The starting design is a nanobody that lies across several strands and loops of its target, a hydrogenase maturation factor from Rhodospirillales.

Target sequence: MCMAVPSRITAIDNGVATVEAFGQSRTTSLMLLADEVVVGDFVILGPGGTFAAEKVEPEMAAETLAYLTEVLAAGQA

Starting nanobody: QVQLQESGGGLVQPGGSLRLSCAASGFTVSDNDMYWVRQAPEKGLEWVSTIFSDGGPKYYKDSVKGRFTVSRDNAKNTLYLQMNSLKPEDAAQYYCAKLDLDVDYYYGHPYSHLYRGQGTQVTVSS

Backbone model:
Amino acid sequence: MCMAVPSRITAIDNGVATVEAFGQSRTTSLMLLADEVVVGDFVILGPGGTFAAEKVEPEMAAETLAYLTEVLAAGQA
Amino acid sequence: QVQLQESGGGLVQPGGSLRLSCAASGFTVSDNDMYWVRQAPEKGLEWVSTIFSDGGPKYYKDSVKGRFTVSRDNAKNTLYLQMNSLKPEDAAQYYCAKLDLDVDYYYGHPYSHLYRGQGTQVTVSS
């Protein structure tokens, strides 16, 4: 089952966001996102990573990231 | 100049089918990633489908996967969305779109622009 990775918004400039997940930053467009977002909100990126497809709640994002952290640590061991 | 024109919307019953068309001019559809998006009344734009440039894959929002198919006709410079098994929650104004994203556009400031047409209305009612 492919799991979507929540990315946290660290900056917004003219409908473009800088987002971060697992220490990696990338730039994505907010132009296809229905909800308004601010720095600190979490999003799921669409295919290719060039746009944000969905806003996610902070609690769900935290749970998903904690789970993915455990999975990645287990795979590295 | 980039122009997009959607057509093929209409009124259907639940379970019905529609095929949307998007005629493009001012750019080559097969050289660009293309999107279908939709907007229900008093809601924002919602991503529906992506078709990557020629030879690339197709992706769908989970709620439409298996029911919708995006395609293009390169000779006609036209994008299509085949919508089957339509549900009331699919009712919306549908747009085809081209998204530009330049991460280092002007003195390090990024730029994004969404090109879309006027849209075509899809109504699903019993």
């Amino acid at each position: 089952m492919c799991m979507a990775v929540p990315s946290r918004i660290t900056a917004i400039d003219n409908g473009v966001a800088t987002v971060e997940a697992f220490g990696q930053s990338r730039t994505t467009s907010l132009m296809l996102l229905a909800d308004e977002v601010v720095v600190g909100d979490f999003v799921i990126l669409g295919p290719g990573g060039t746009f944000a497809a969905e806003k996610v709640e902070p609690e769900m994002a935290a749970e998903t990231l904690a789970y993915l952290t455990e999975v990645l640590a287990a795979g590295q061991a | 100049q980039v122009q997009l024109q959607e057509s093929g919307g209409g009124l259907v019953q639940p379970g019905g089918s529609l095929r949307l068309s998007c005629a493009a001019s001012g750019f080559t559809v097969s050289d660009n990633d293309m999107y279908w998006v939709r907007q229900a009344p008093e809601k924002g734009l919602e991503w529906v489908s992506t078709i990557f440039s020629d030879g690339g894959p197709k992706y769908y929002k989970d709620s439409v996967k298996g029911r919708f198919t995006v395609s293009r006709d390169n000779a006609k410079n036209t994008l299509y969305l085949q919508m089957n098994s339509l549900k009331p929650e699919d009712a919306a104004q549908y747009y085809c779109a081209k998204l530009d994203l330049d991460v280092d556009y002007y003195y390090g400031h990024p730029y994004s622009h969404l090109y879309r047409g006027q849209g075509t209305q899809v109504t699903v009612s019993s």

Numbering runs sequentially along each chain, not by an antibody scheme. The binder's CDR3 covers target D13, V16, T27 to S29, M31, L32 and T50, while its CDR1, CDR2 and framework meet the loop residues L32, A34, P47 and F51. All structures and binding effects here are computed, and none is measured.

Binder Y59, in CDR2, rests against target P47, so what does Y59L do to affinity?

It sharply reduces predicted affinity, and the nanobody no longer has a reliable placement. Aromatic rings stack well on proline, and leucine probably cannot replace that flat surface.

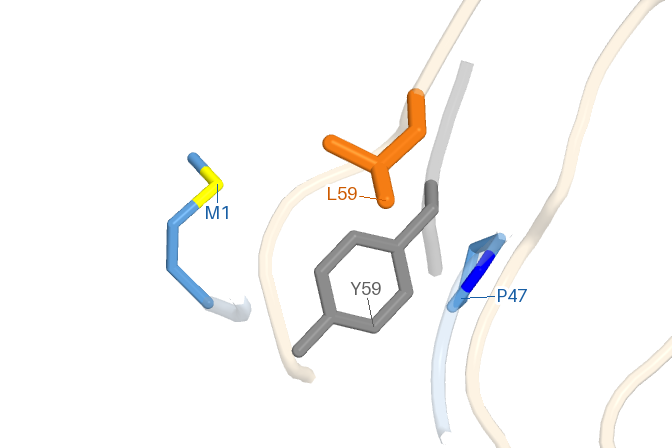
Y59L near target M1 and P47, with the old side chain gray, the new one orange and target residues blue. Only one of the repeated predictions is pictured each time, with dashes for its possible hydrogen bonds; the text follows the consensus of the predictions, so the two can differ.

Is L99Y, at a CDR3 position touching target S29 and M31, an improvement or a regression?

An improvement in predicted binding, and this candidate becomes the current lead. Y99 keeps both contacts, reaches target T50 and F51, and hydrogen-bonds to the T50 backbone. Elsewhere, binder P110 gains a backbone hydrogen bond to target N14, and binder Y35 leaves target L32. Tyrosine seems to suit the site by pairing a broad nonpolar ring with a polar tip.

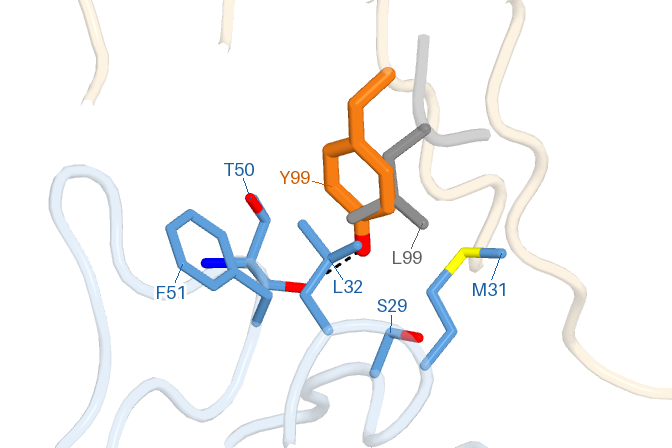
L99Y among target S29, M31, L32, T50 and F51.

Binder T50 touches target P47, Y111 grazes target N14 and V16, and S112 hydrogen-bonds to target S29. Do T50H, Y111F and S112Y together do anything to binding?

Yes, they are predicted to weaken it greatly, and no dependable pose emerges. Larger rings at positions 50 and 112 may crowd the interface, though no single change can be blamed.

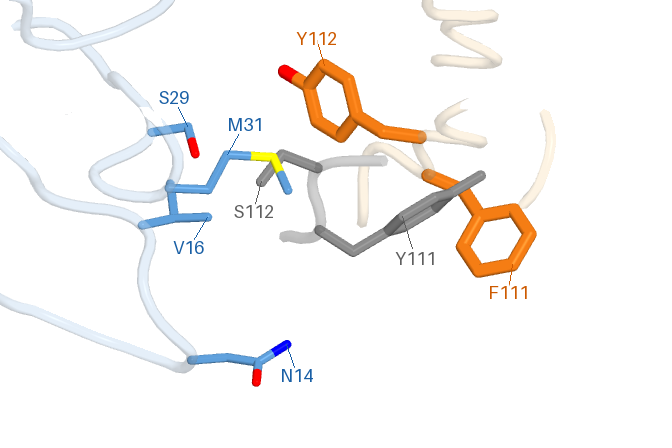
S112Y and Y111F, overlaid on the earlier pose, with target N14, V16, S29 and M31.

Does Y59K, replacing the ring beside target P47, strengthen, weaken or preserve binding?

It weakens it severely, by this estimate, and the binder's position becomes uncertain. Flexible, charged lysine presumably shares leucine's shortcoming, with no flat face to offer the proline.

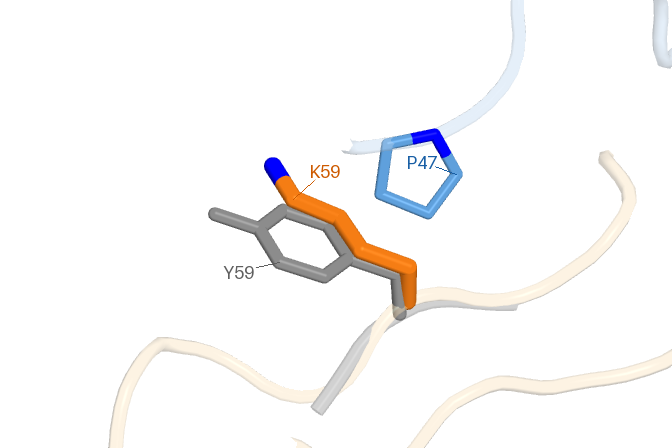
Y59K, overlaid on the earlier pose, beside target P47.

How does V103Y, where CDR3 leans on target T27, alter binding?

It erodes predicted binding. Y103 finds no lasting contact, and the hydrogen bonds from binder H109 and P110 to target D13 and N14 disappear. The ring may be too large for valine's place, disturbing the loop.

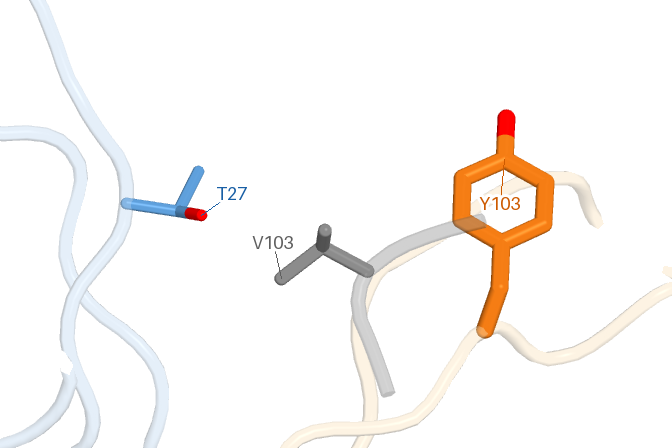
V103Y beside target T27.

Binder F52 lies against target P47, Y111 brushes target N14 and V16, and L114 meets target M31 and L32. What do F52V, Y111F and L114I do to affinity?

They raise it in the prediction, and all three join L99Y in the current lead. V52 has no stable contact, F111 only skims target V16, and I114 keeps M31 alone. In the framework, L45 now touches target L32, and D62 meets target E54 with a backbone hydrogen bond. Binder Y99, L101 and H109 lose target S29, V16 and D13, respectively. A better-seated framework may explain the gain, which belongs to the set as a whole.

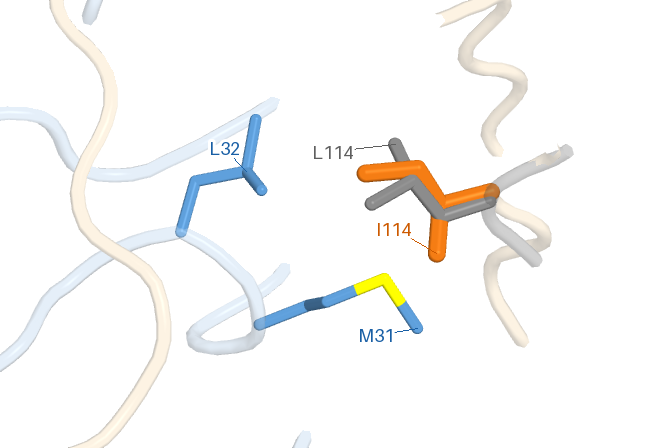
L114I beside target M31 and L32.

Binder Y99 now touches target M31, L32, T50 and F51 and hydrogen-bonds to the T50 backbone. Is the reversal Y99L an improvement or a regression?

A large regression in computed binding. L99 reaches only target S29 and M31. Some earlier nonpolar contacts return, but binder E46, T50 and K61 let go of target A34, P47 and A53. This supports the idea that tyrosine's reach and hydroxyl anchor the interface.

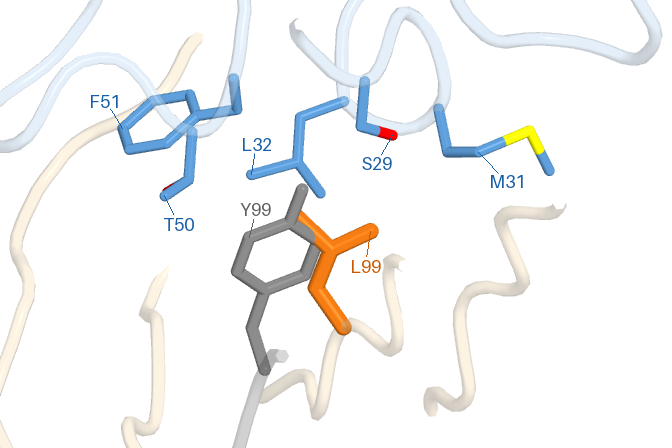
Y99L among target S29, M31, L32, T50 and F51.

Binder Y35 touches target F51, binder T50 touches target P47, and Y99 bridges the target's M31 and F51 loops. Do Y35L, T50I and Y99T affect binding at all?

Yes, modelled binding falls steeply. I50 touches target P47 and F51, but L35 only grazes L32 and T99 holds nothing consistently. The nanobody shifts, bringing F111 onto target S29 and M31 while W47 leaves target P47 and D62 leaves E54. Losing Y99 is a plausible cause, though it is not isolated here.

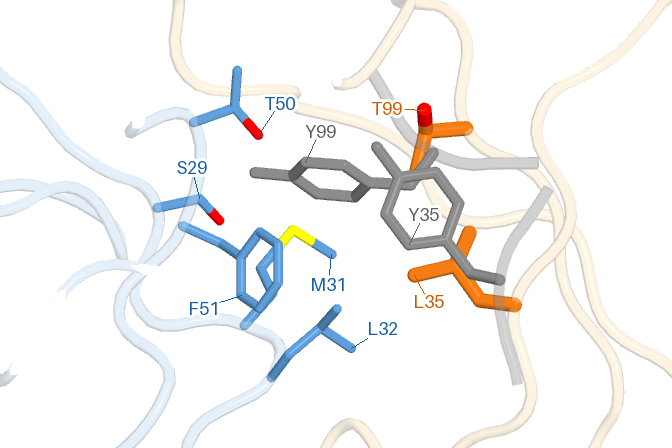
Y99T and Y35L with target S29, M31, L32, T50 and F51.

Binder Y35 sits on target F51, L101 on target T27, T28 and T50, and V103 on T27. What is the best estimate for Y35N, L101P and V103F together?

Much weaker predicted binding. N35 scarcely reaches F51, P101 and F103 disengage, and Y99 loses its hydrogen bond. A new salt bridge from binder K61 to target E54 does not compensate. Proline's rigid backbone and phenylalanine's bulk could both distort CDR3.

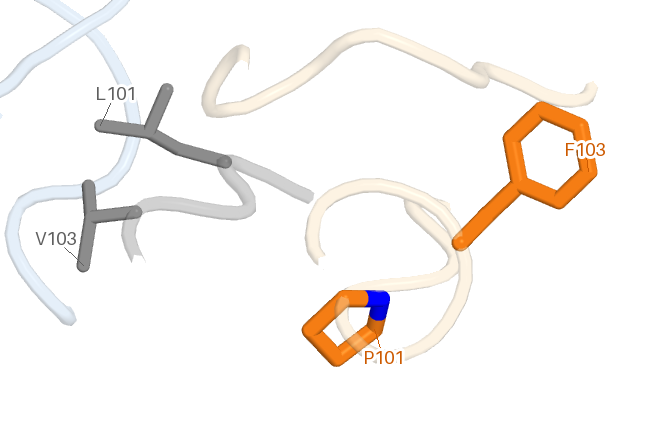
L101P and V103F, with the old binder overlaid on the new pose.

How does T50E, at the binder threonine lying against target P47, alter binding?

It erodes computed binding badly. E50 makes only glancing contact with P47, and binder L101 loses target T27. A charged carboxylate is probably costly to bury beside this nonpolar patch.

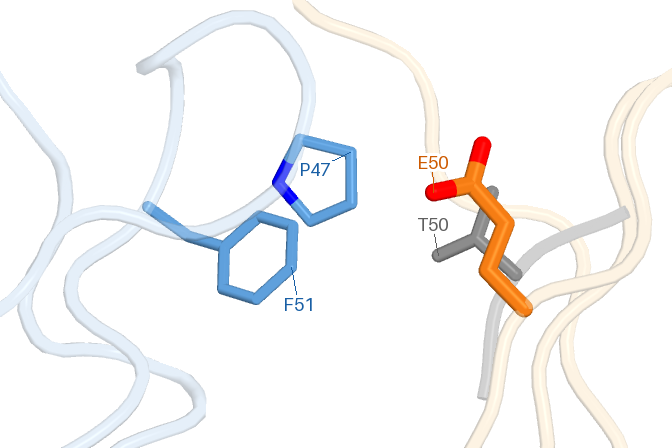
Binder T50E near target P47 and F51.

Binder Y99 spans target M31, L32, T50 and F51, L101 covers target T27, T28 and T50, and S112 bonds to target S29 while touching M31. What do Y99L, L101Q and S112T do to affinity?

They reduce predicted affinity. L99 and T112 make only faint contacts, Q101 makes none that persists, and binder V103 slips off target T27. The combination appears to loosen CDR3 along much of its length.

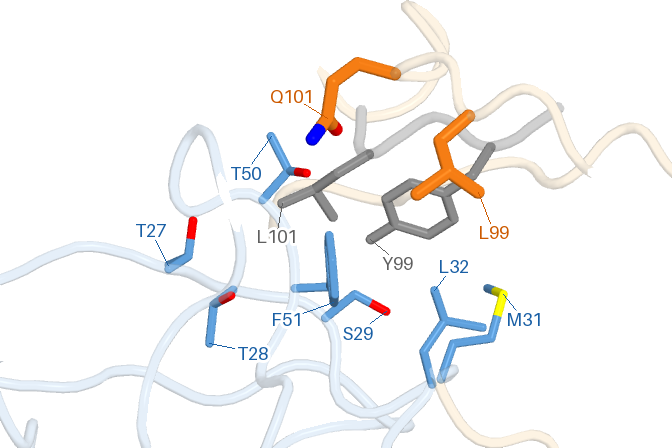
Y99L and L101Q with target T27, T28, S29, M31, L32, T50 and F51.

With binder Y59 on target P47, S112 on target S29 and M31, and I114 also on M31, is a candidate carrying Y59F, S112F and I114T an improvement or a regression?

A major predicted regression, with no trustworthy pose. F59 drops a hydroxyl, F112 trades a hydrogen-bonding group for bulk, and T114 offers methionine less nonpolar surface. Any of these might contribute.

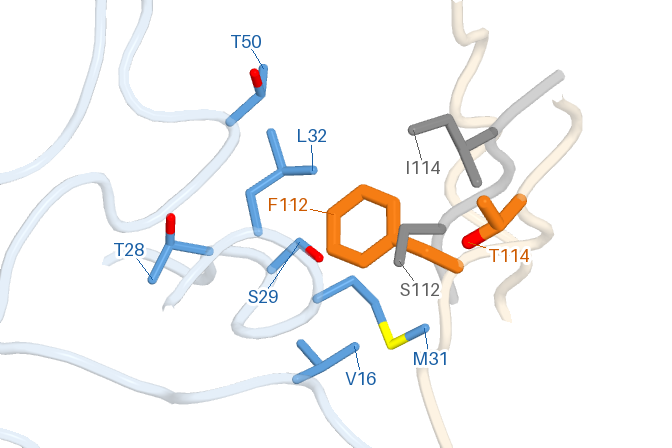
S112F and I114T with target V16, T28, S29, M31, L32 and T50.

Binder D33, in CDR1, has no regular contact with the target, so does D33T do anything at all?

Yes, it greatly weakens predicted binding, and the complex cannot be placed with confidence. The contacts do not explain this. The aspartate may help shape the binder's own loops.

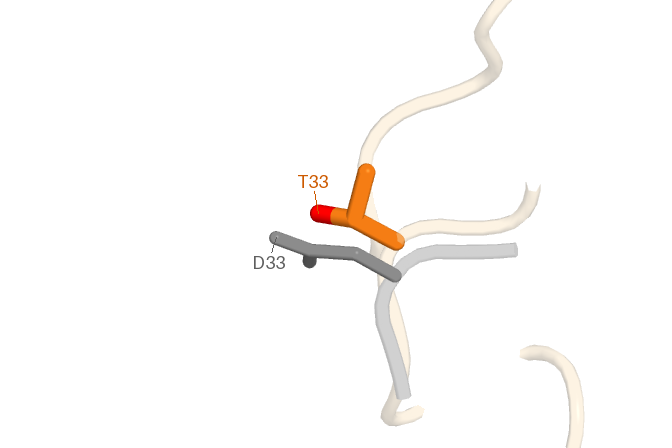
Close-up of binder D33T.

Binder Y35 touches target F51, P110 rests on target V16 and T27, and H113 brushes target M31. Do Y35F, P110L and H113R strengthen, weaken or preserve binding?

They weaken it drastically, by the computed estimate, leaving no clear binding arrangement. Removing proline could slacken CDR3, but that cannot be separated from the lost hydroxyl or the added charge.

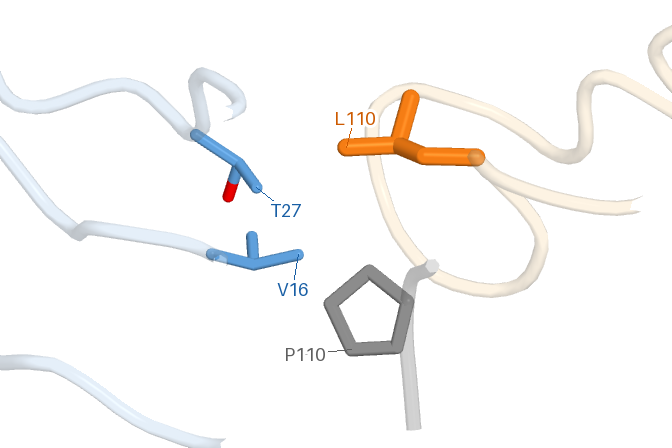
P110L, overlaid on the earlier pose, with target V16 and T27.

How does P110K alone, replacing that same proline on target V16 and T27, alter binding?

It erodes modelled binding heavily. K110 finds no steady partner, the pose moves, and binder Y99 loses target T50 and F51. Proline likely supplies both a compact nonpolar contact and a bend that positions the rest of CDR3.

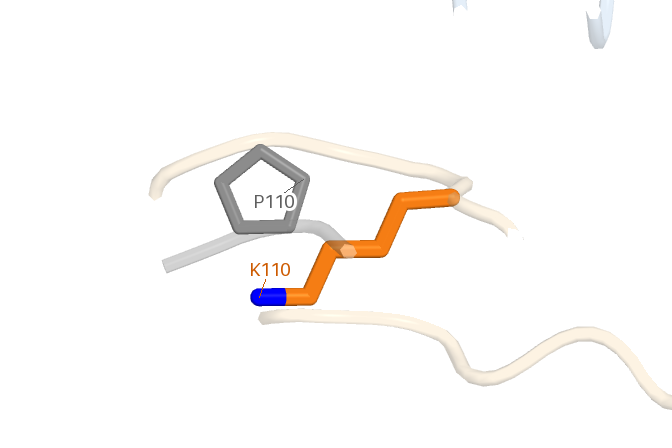
P110K, with the old binder overlaid on the new pose.

What does L101I, at the binder leucine covering target T27, T28 and T50, do to affinity?

It lowers predicted affinity by a wide margin. I101 touches target T50 and F51, while binder Y99 loses both, along with its hydrogen bond. Isoleucine branches closer to the backbone and seems to intrude on the tyrosine's place.

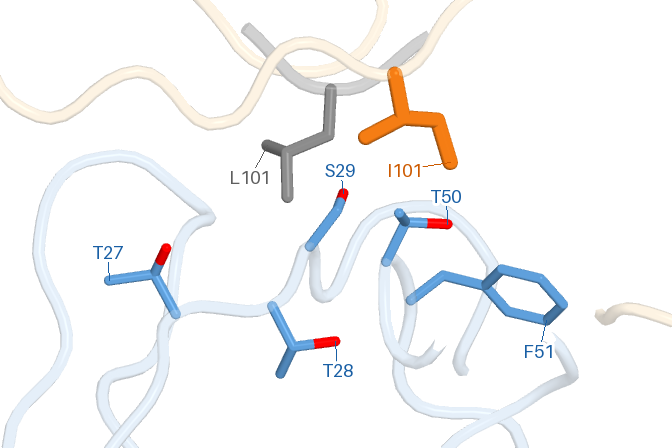
L101I with target T27, T28, S29, T50 and F51.

Is V103S, replacing the binder valine against target T27, an improvement or a regression?

A regression in expected binding. S103 keeps no firm contact and the nanobody shifts, with P110 moving onto target T28, S29 and T50 as Y99 leaves target T50 and F51. Serine appears too small and polar for a spot where tyrosine seems too large.

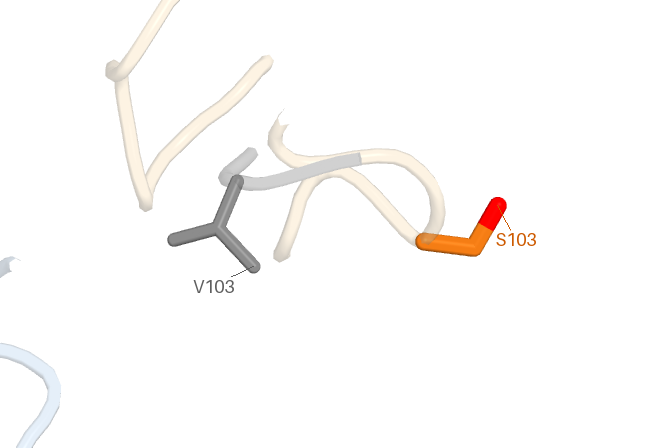
V103S, with the old binder overlaid on the new pose.

Binder S112 hydrogen-bonds to target S29 and touches M31. Does S112T on its own do anything to binding?

Yes, it is predicted to weaken it severely, with no settled pose. Threonine keeps the hydroxyl, so its extra methyl may crowd a tight site. The milder loss when it accompanies Y99L and L101Q suggests that the cost depends on the surrounding loop.

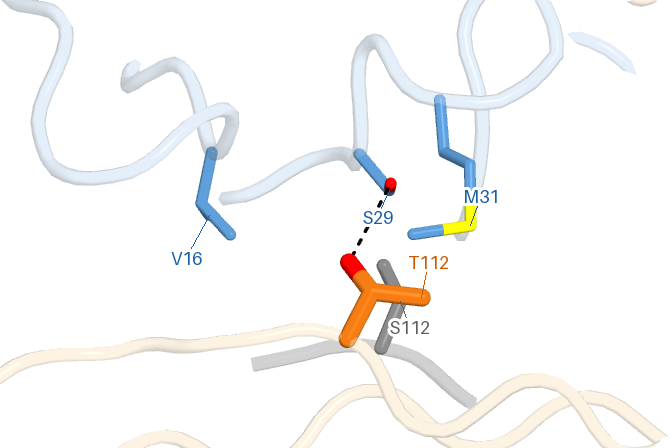
S112T near target V16, S29 and M31.

The best design overall carries F52V, L99Y, Y111F and L114I. Its predicted binding is far better than that of the start, and its interface is modelled with moderate confidence.

Final nanobody: QVQLQESGGGLVQPGGSLRLSCAASGFTVSDNDMYWVRQAPEKGLEWVSTIVSDGGPKYYKDSVKGRFTVSRDNAKNTLYLQMNSLKPEDAAQYYCAKYDLDVDYYYGHPFSHIYRGQGTQVTVSS

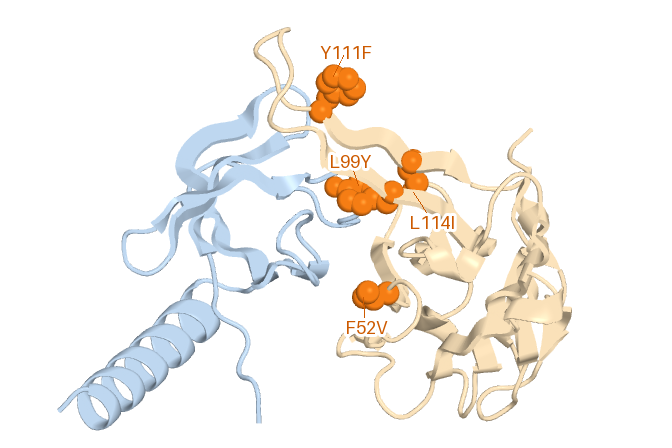
The final complex, with the target pale blue, the binder pale orange and side chains differing from the start as orange spheres.

What, then, does this target want from a binder?

The predictions favor a tyrosine at binder position 99, lying against target M31, L32, T50 and F51 and bonding to the T50 backbone. Along the target's strands they favor closely fitted CDR3 side chains: leucine at 101 over T27 and T28, valine at 103 on T27, proline at 110 on V16 and T27, and a small serine at 112 bonded to S29. Around target P47 they favor an aromatic Y59 and an uncharged T50 on the binder. Binder Y35, V37, L45, W47 and I114 complete the nonpolar cover over target M31, L32 and F51, and binder W47, K61 and D62 add hydrogen bonds to target L32, A53 and E54, though none of these binder positions is tested alone.

The predictions disfavor charged side chains beside target P47, extra bulk at binder 103 or 112, and changes that dislodge Y99. They also argue for keeping binder D33 despite its lack of steady contact, and for caution with swaps that look mild, such as L101I and S112T.